The binder covers a surface of the ribosomal processing cysteine protease Prp, from Bacillaceae, made up of a helical face and the strands and loops beside it. It is a minibinder of 74 residues. Every structure and outcome described here comes from computation, and none has been measured.

Target sequence: MKNKKYQLGLIYIITTIMFMSGCNNENFNGQIEKGDTTINIEDYNSNDGVTALFIKNSNDFIYRVIVNGETNYSEYGTDILASAISVLTINTVNSLNELTDNELSFNHEPINGLPSIEIEMNNFGSEVDKEKSIVLIKSLKLGLKQIEQEYGDEYFKVMEISDNK

Starting binder sequence: EEEVKFSPPNLTILASSAKYIAKKDGDDELAASLAEKFEAALESGDNVVPREDLQALREKVGGKDLFARFALTQ

Predicted complex (target, then binder):
């Protein structure tokens, strides 16, 4: 794949309309601007455990979250660590689906044969739904970072990156 | 038989788990059948699954899958 098409007519049409409208800031729709959409969690996995990857756009909106792996914390705490990660992640997915009117994509295909949940926000139903989504995702990140701090990054790692290269 | 209702995300997790097991274990026919049933329930929008099928998936998962074992705790 040699050419990026995300700057094609749709982007130019939207930009032209906004400039021609002048003061049409209140017409910002629920569309989410996305940079590099080819980001793969496999490039960020650095342990044998679970990686949680939070991807934000140029406006600092986290619109995509990928949680992939298995804790391999087999001695005592595998269920405890795995349960904490699972509960927070799944509760966030269900909360987004139940409490917000957003266009969401859920990808649950294993990555490298390991369990995976991917949440990607595509469009917000309203400004309120956008704000709810931001809070829910930040709450997930807060909880996961607390778990990371407790267990160290050997078995569970939380990363946040920008979709700008 | 008794049926269990799921949220769409939880049912999606179960369908994905069944599909993976079907591929990983070399044409596991039961797992493939479960995946089809769970996907059909999700697509129909009623999100209802027979308890017997949930029990069958639970045995296949065996307490492993990071997300499926939580989704199975209905």
């Amino acid at each position: 794949m040699k050419n990026k098409k995300y700057q094609l007519g749709l982007i130019y049409i939207i930009t032209t309309i906004m400039f021609m409208s002048g003061c049409n800031n209140e017409n910002f729709n629920g569309q989410i601007e996305k940079g590099d959409t080819t980001i793969n969690i496999e490039d960020y996995n650095s342990n044998d455990g679970v990686t949680a990857l939070f991807i934000k756009n140029s406006n600092d909106f986290i619109y995509r979250v990928i949680v992939n792996g298995e804790t391999n914390y087999s001695e005592y705490g595998t269920d405890i660590l795995a349960s904490a990660i699972s509960v927070l992640t799944i509760n966030t997915v269900n909360s987004l689906n139940e409490l917000t009117d957003n266009e969401l994509s859920f990808n649950h295909e294993p990555i490298n044969g390991l369990p995976s949940i991917e949440i990607e926000m595509n469009n917000f139903g309203s400004e309120v739904d956008k704000e709810k989504s931001i809070v829910l995702i930040k709450s997930l990140k807060l909880g996961l970072k607390q778990i990371e701090q407790e267990y160290g990054d050997e078995y569970f790692k939380v990363m946040e990156i920008s979709d700008n290269k | 038989e008794e049926e269990v209702k799921f949220s769409p995300p939880n049912l999606t997790i179960l369908a994905s788990s069944a599909k993976y097991i079907a591929k990983k274990d070399g044409d596991d026919e039961l797992a493939a059948s479960l995946a089809e049933k769970f996907e059909a329930a999700l697509e129909s929008g009623d999100n209802v699954v027979p308890r017997e099928d949930l029990q069958a998936l639970r045995e296949k998962v065996g307490g492993k899958d990071l997300f499926a074992r939580f989704a199975l705790t209905q």

The starting design, which has no reliably predicted position on the target, is the initial running best. Each mutant is built on the running best and compared with it. All mutations are in the binder.

In the Ser16Tyr, Tyr20Val, Phe67Leu, Arg69Gln mutant, predicted binding is weaker than in the running best. Helix 1 gains one aromatic ring and loses another, while helix 4 loses a ring and a positive charge. Neither design docks reliably, so no contact accounts for the difference.

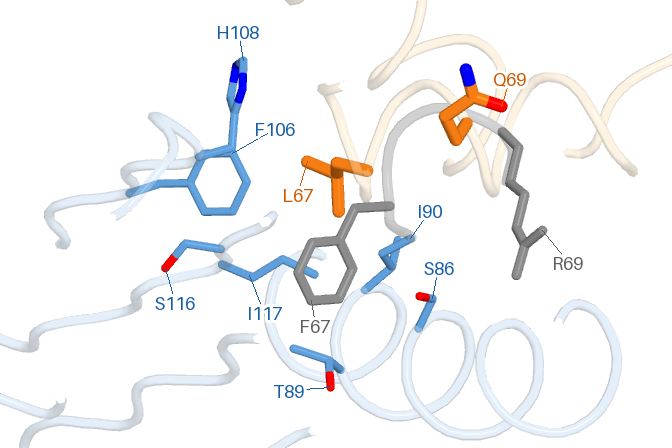
Phe67Leu and Arg69Gln near target Ser86, Ile90 and His108, with old side chains in gray, new ones in orange and target residues in blue. The close-ups each come from a single predicted structure, whose polar contacts are dashed; the text counts only contacts that most of the models share.

Set against Ser7Asn, Asn10Met, Ser16Thr and Arg69Tyr together, the running best keeps the predicted advantage. These mutations alter a loop and helices 1 and 4, mostly by adding nonpolar surface. The placement stays uncertain, and their effects cannot be separated.

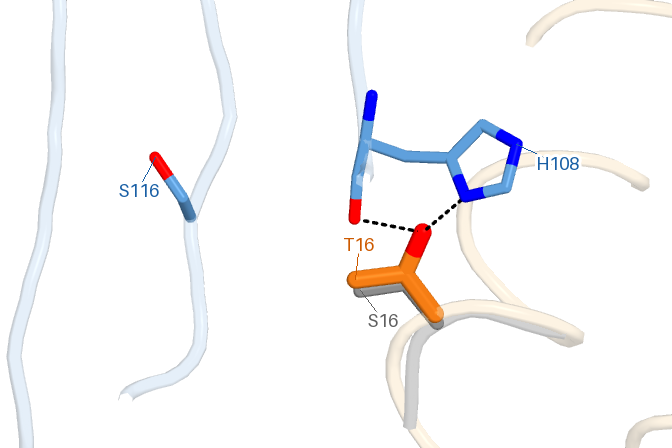
Ser16Thr near target His108 and Ser116, with the old binder laid onto the new pose.

Ala71Ser reduces predicted binding. It adds a hydroxyl to a small side chain in helix 4. The position may prefer a nonpolar residue, although there are no dependable contacts to confirm this.

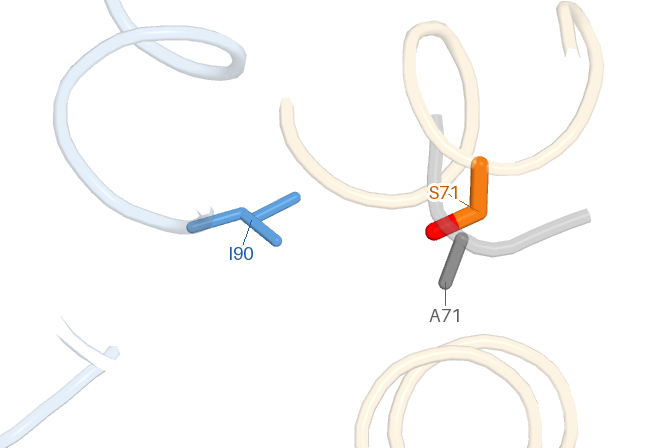
Ala71Ser beside target Ile90.

For Asp65Ser, the computed call is worse. The loop leading into helix 4 loses a carboxylate, a group that can accept hydrogen bonds and cap a helix. With the docking unresolved, it is unclear whether either role matters here.

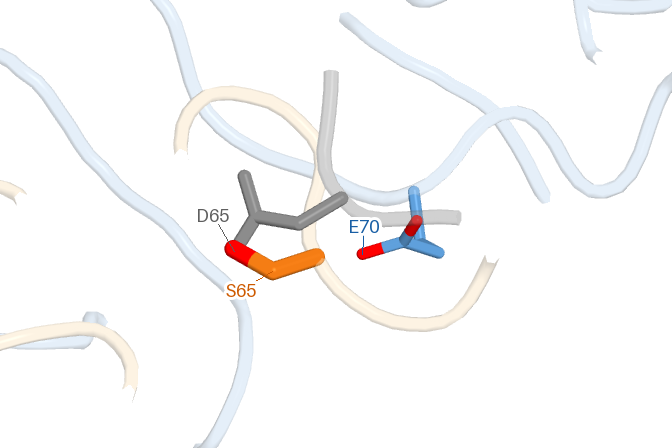
Asp65Ser near target Glu70, with the old binder laid onto the new pose.

Given Ile13Met, the mutant is expected to fall short of the running best in binding the target. A rigid, branched side chain in helix 1 becomes a flexible one. Looser packing is a possible cause, but neither model fixes the residue against the target.

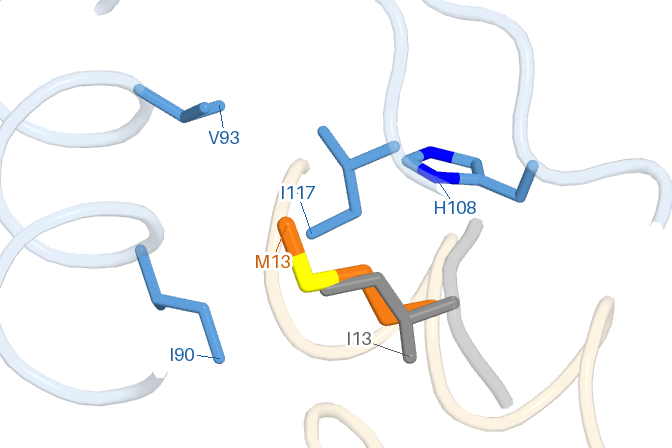
Ile13Met among target Ile90, Val93, His108 and Ile117.

In the Phe70Tyr mutant, predicted binding is about as strong as in the running best. Helix 4 keeps its ring and gains a hydroxyl, and the binder remains without a settled position. The mutation is not kept.

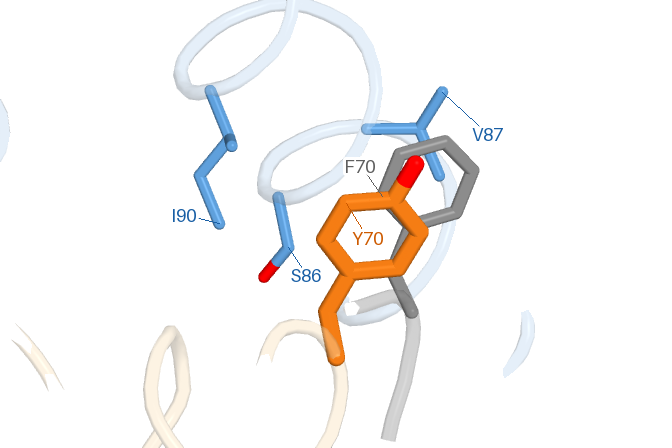
Phe70Tyr near target Ser86, Val87 and Ile90.

Between Arg69Leu and the running best, the prediction favors the running best. This mutation isolates the loss of the arginine in helix 4, which also occurs in the weaker mutants carrying glutamine or tyrosine there. No established contact explains the preference.

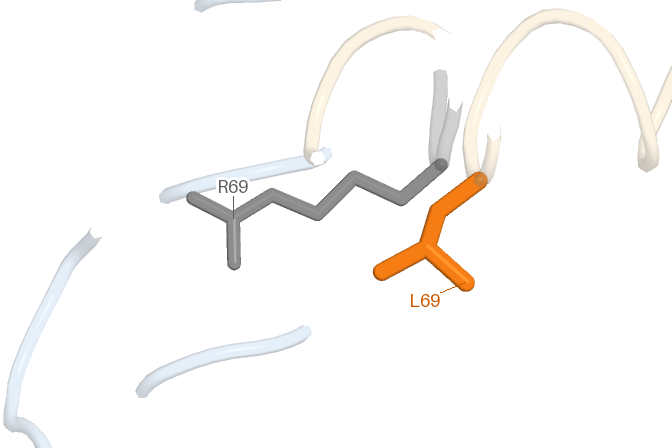
Arg69Leu, with the old binder laid onto the new pose and no target residue close enough to draw.

Together, Ser16Gly, Tyr20Gln, Lys64Arg and Phe67Met lower predicted binding. Two aromatic rings disappear, the loop keeps its positive charge, and helix 1 receives a glycine, which tends to destabilize helices. Any of these changes could contribute, as the complex is still poorly defined.

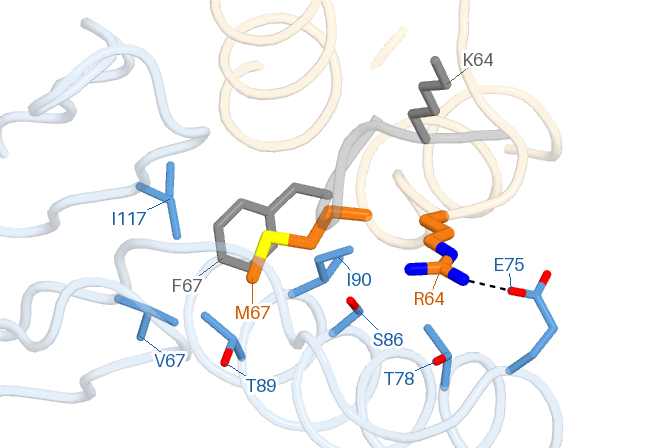
Phe67Met and Lys64Arg with target Val67, Glu75, Ser86 and Ile90.

For Lys23Asp, the computed call is no real difference. Reversing this charge in helix 1 does not give the binder a definite site, and the starting design remains the running best.

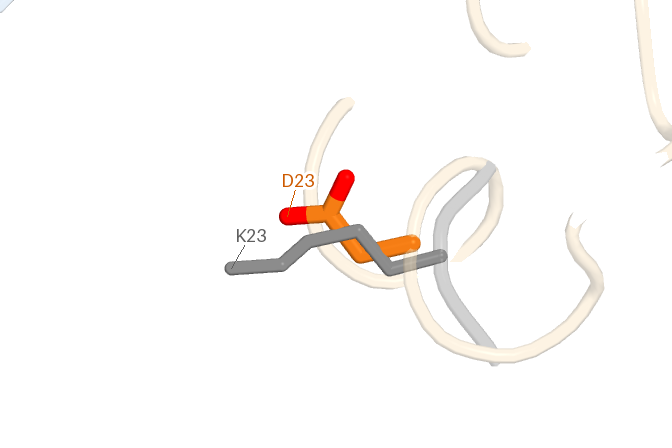
Lys23Asp, with the old binder laid onto the new pose and no target residue within drawing range.

With Pro8Leu, Asp65Asn, Leu66Ile and Ala71Arg, the mutant is expected to bind less well than the running best. Helix 1 loses a proline, the loop loses a negative charge, and helix 4 gains a beta-branched residue and a positive charge. The models are too uncertain to single out a cause.

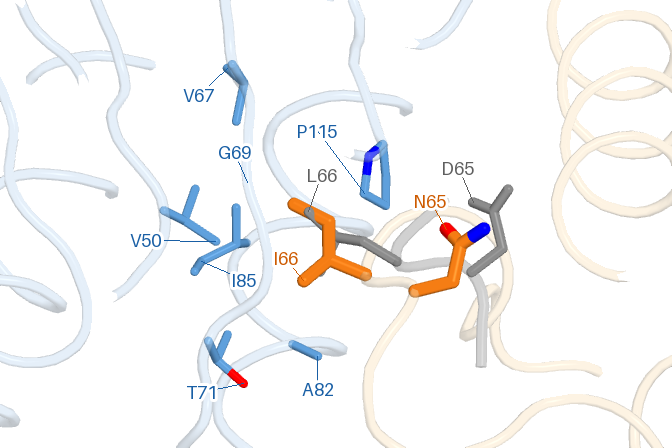
Leu66Ile and Asp65Asn near target Val50, Gly69, Ala82 and Pro115.

In the Ser7Glu, Asp65Glu, Phe67Leu, Phe70Pro mutant, the modelled association is weaker than in the running best. Helix 4 loses two rings and acquires a proline that could distort it. That reading rests on general chemistry, since no trustworthy pose emerges.

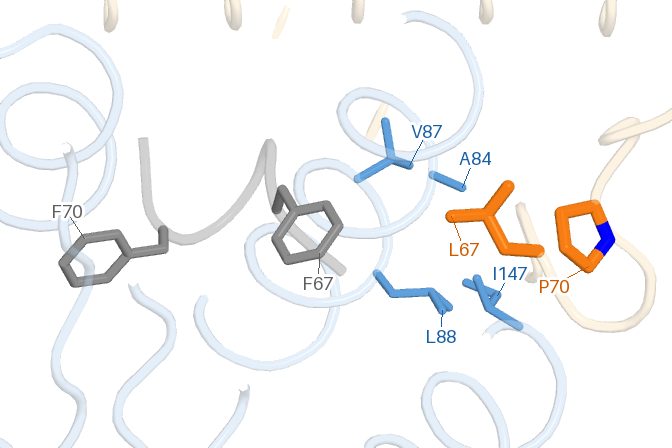
Phe67Leu and Phe70Pro with target Ala84, Val87, Leu88 and Ile147, the old binder laid onto the new pose.

Comparing Pro9Tyr, Ser16Arg, Lys23His and Phe67Trp with the running best, the predicted advantage lies with the running best. Positions 9 and 16 in helix 1 and position 67 in helix 4 all become bulkier. Crowding is conceivable, but the uncertain docking cannot demonstrate it.

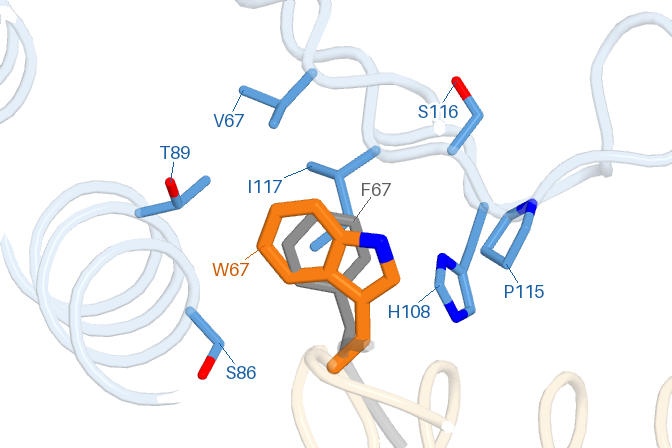
Phe67Trp among target Val67, Ser86, Thr89, His108 and Pro115.

Pro9Thr reduces predicted binding. A rigid ring near the start of helix 1 gives way to a more polar residue. Proline may help shape this turn, though again no firm contacts are available for comparison.

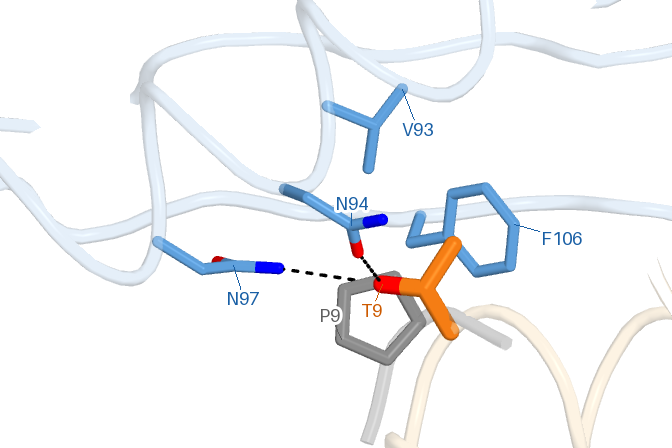
Pro9Thr near target Val93, Asn94, Asn97 and Phe106.

For Leu66Lys, the computed call is far better, and this mutant becomes the running best. With leucine at this position in helix 4, the binder has no dependable placement. With lysine it docks. The side chain lies against target Val50 and Ala82, forms a salt bridge with target Glu70 and donates a hydrogen bond to the backbone of target Gly69. The residue's own backbone hydrogen-bonds to target Glu70 and Ser86.

Lysine plausibly suits this site because its hydrocarbon stem covers nonpolar residues while its charged tip reaches the polar loop. As the only mutation, it accounts for the gain, although the share of each contact is unknown.

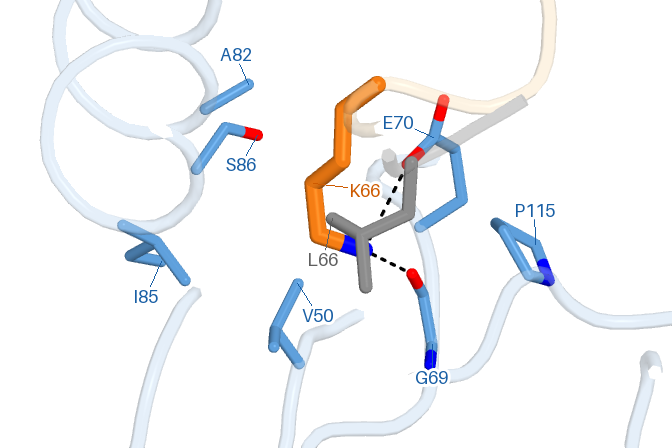
Leu66Lys with target Val50, Gly69, Glu70, Ala82 and Ser86, the old binder laid onto the new pose.

Given Thr12Val, Lys19Asn, Ala56Leu and Lys66Phe, the mutant is expected to surpass the running best, and all four mutations are carried forward. In helix 1, Thr12 rests on target Phe106, whereas Val12 reaches both Phe106 and Tyr12 of the target. A methyl in place of a hydroxyl probably suits these aromatic neighbors. Position 19 only grazes the target, at Ile11 before and Gly9 after, and position 56 in helix 3 makes no persistent contact in either form.

Phe66 gives up the salt bridge, the hydrogen bonds to target Gly69 and Glu70, and the contact with target Val50. It keeps target Ala82 and the backbone bond to Ser86, and adds packing against target Pro115. The pose also shifts: binder Pro9 meets target Ile14, binder Leu42 meets target Tyr12, and binder Phe67 meets target Ile85, while binder Ser16 loses its hydrogen bond to target His108. The salt bridge is thus dispensable in this combination, but no single mutation can be credited with the gain.

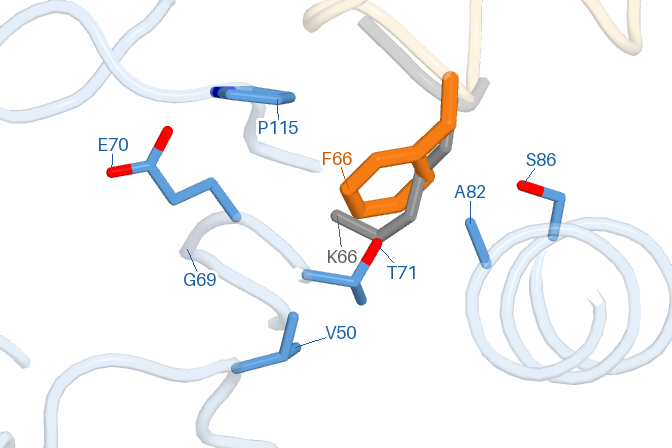
Lys66Phe near target Val50, Glu70, Ala82, Ser86 and Pro115.

In the Ser16Asn, Tyr20Gln, Glu39Lys, Phe66Pro mutant, predicted binding is far weaker than in the running best, and the defined pose is lost. Each replaced residue has a partner in the running best. Ser16 lies against target His108 and Tyr20 against target Pro110. Glu39, in helix 2, pairs with target Lys5 and touches target Leu10, while Phe66 contacts target Ala82, Ser86 and Pro115.

Lysine at position 39 could repel target Lys5. Proline at 66 removes both the aromatic ring and the backbone NH that could bond to target Ser86. These are plausible causes, but this mutant does not distinguish among them.

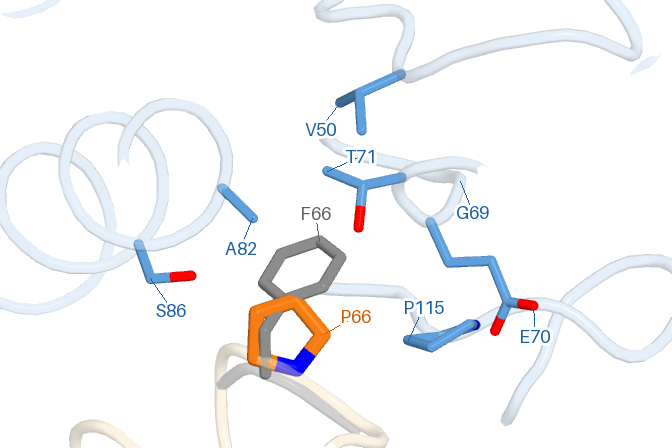
Phe66Pro near target Val50, Ala82, Ser86 and Pro115.

Between Ala71Leu and the running best, the predicted advantage goes to the mutant, which is kept. Ala71 makes no lasting contact, whereas Leu71 reaches from helix 4 to target Ile90, and binder Phe70 loses its own contact with that residue. The longer nonpolar side chain probably covers Ile90 more effectively. This agrees with the poorer predictions for serine alone and for arginine in combination, although both come from the poorly docked starting design.

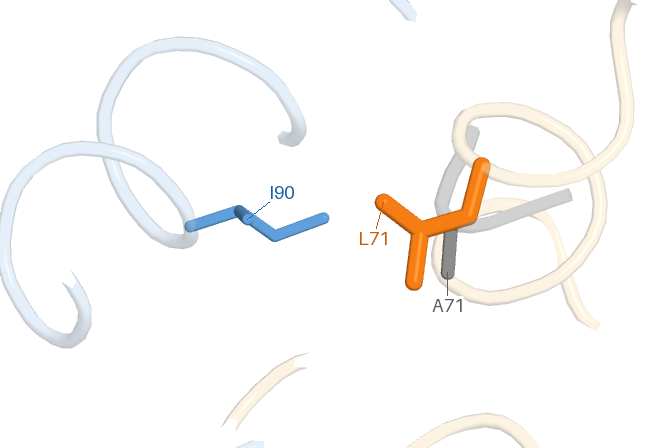
Ala71Leu beside target Ile90.

The best design overall carries Thr12Val, Lys19Asn, Ala56Leu, Leu66Phe and Ala71Leu. It has a confidently modelled interface and is predicted to bind far better than the start.

Final binder sequence: EEEVKFSPPNLVILASSANYIAKKDGDDELAASLAEKFEAALESGDNVVPREDLQLLREKVGGKDFFARFLLTQ

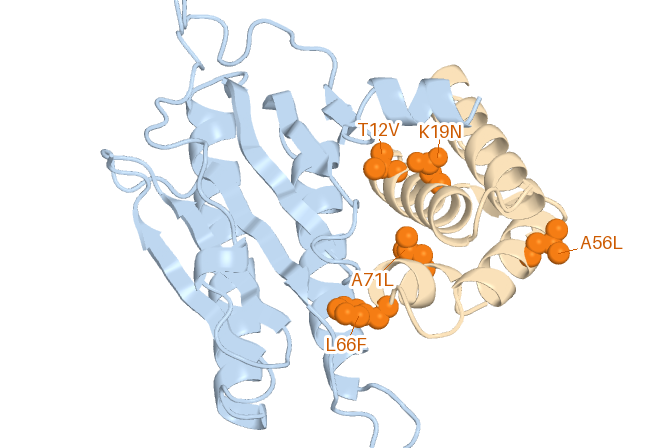
The whole final complex, with the target in pale blue, the binder in pale orange and side chains that differ from the start as orange spheres.

The predictions favor a largely nonpolar interface carried by binder helices 1 and 4. In helix 4, Phe67 reaches most widely, touching target Val67, Ile85, Ser86, Thr89, Ile90, His108 and Pro115 through Ile117. Position 66 accepts lysine or phenylalanine, both of which cover target Ala82 and keep a backbone bond to Ser86, and in the final model Phe66 also meets target Val50 and Pro115. An aromatic ring at 70 lies over target Ser83, Ser86 and Val87, and leucine at 71 covers target Ile90.

In helix 1, the favored design places compact nonpolar residues against the target: Pro9 on Val93, Asn94 and Asn97, Val12 on Tyr12 and Phe106, and Ile13 on Ile90, Phe106 and His108. Binder Ser16, Tyr20 and Leu42 extend the contact to target His108, Pro110 and Tyr12, respectively. Polar groups complete the site, with binder Ser7 and Asn10 hydrogen-bonding to target Asn94 and binder Asp65 to target His108.

Single mutations in the starting design argue against threonine at 9, methionine at 13, serine at 65 or 71, and leucine at 69. The predictions also discourage replacing Phe67 or putting proline at 66 or 70, though that evidence comes only from combined mutations.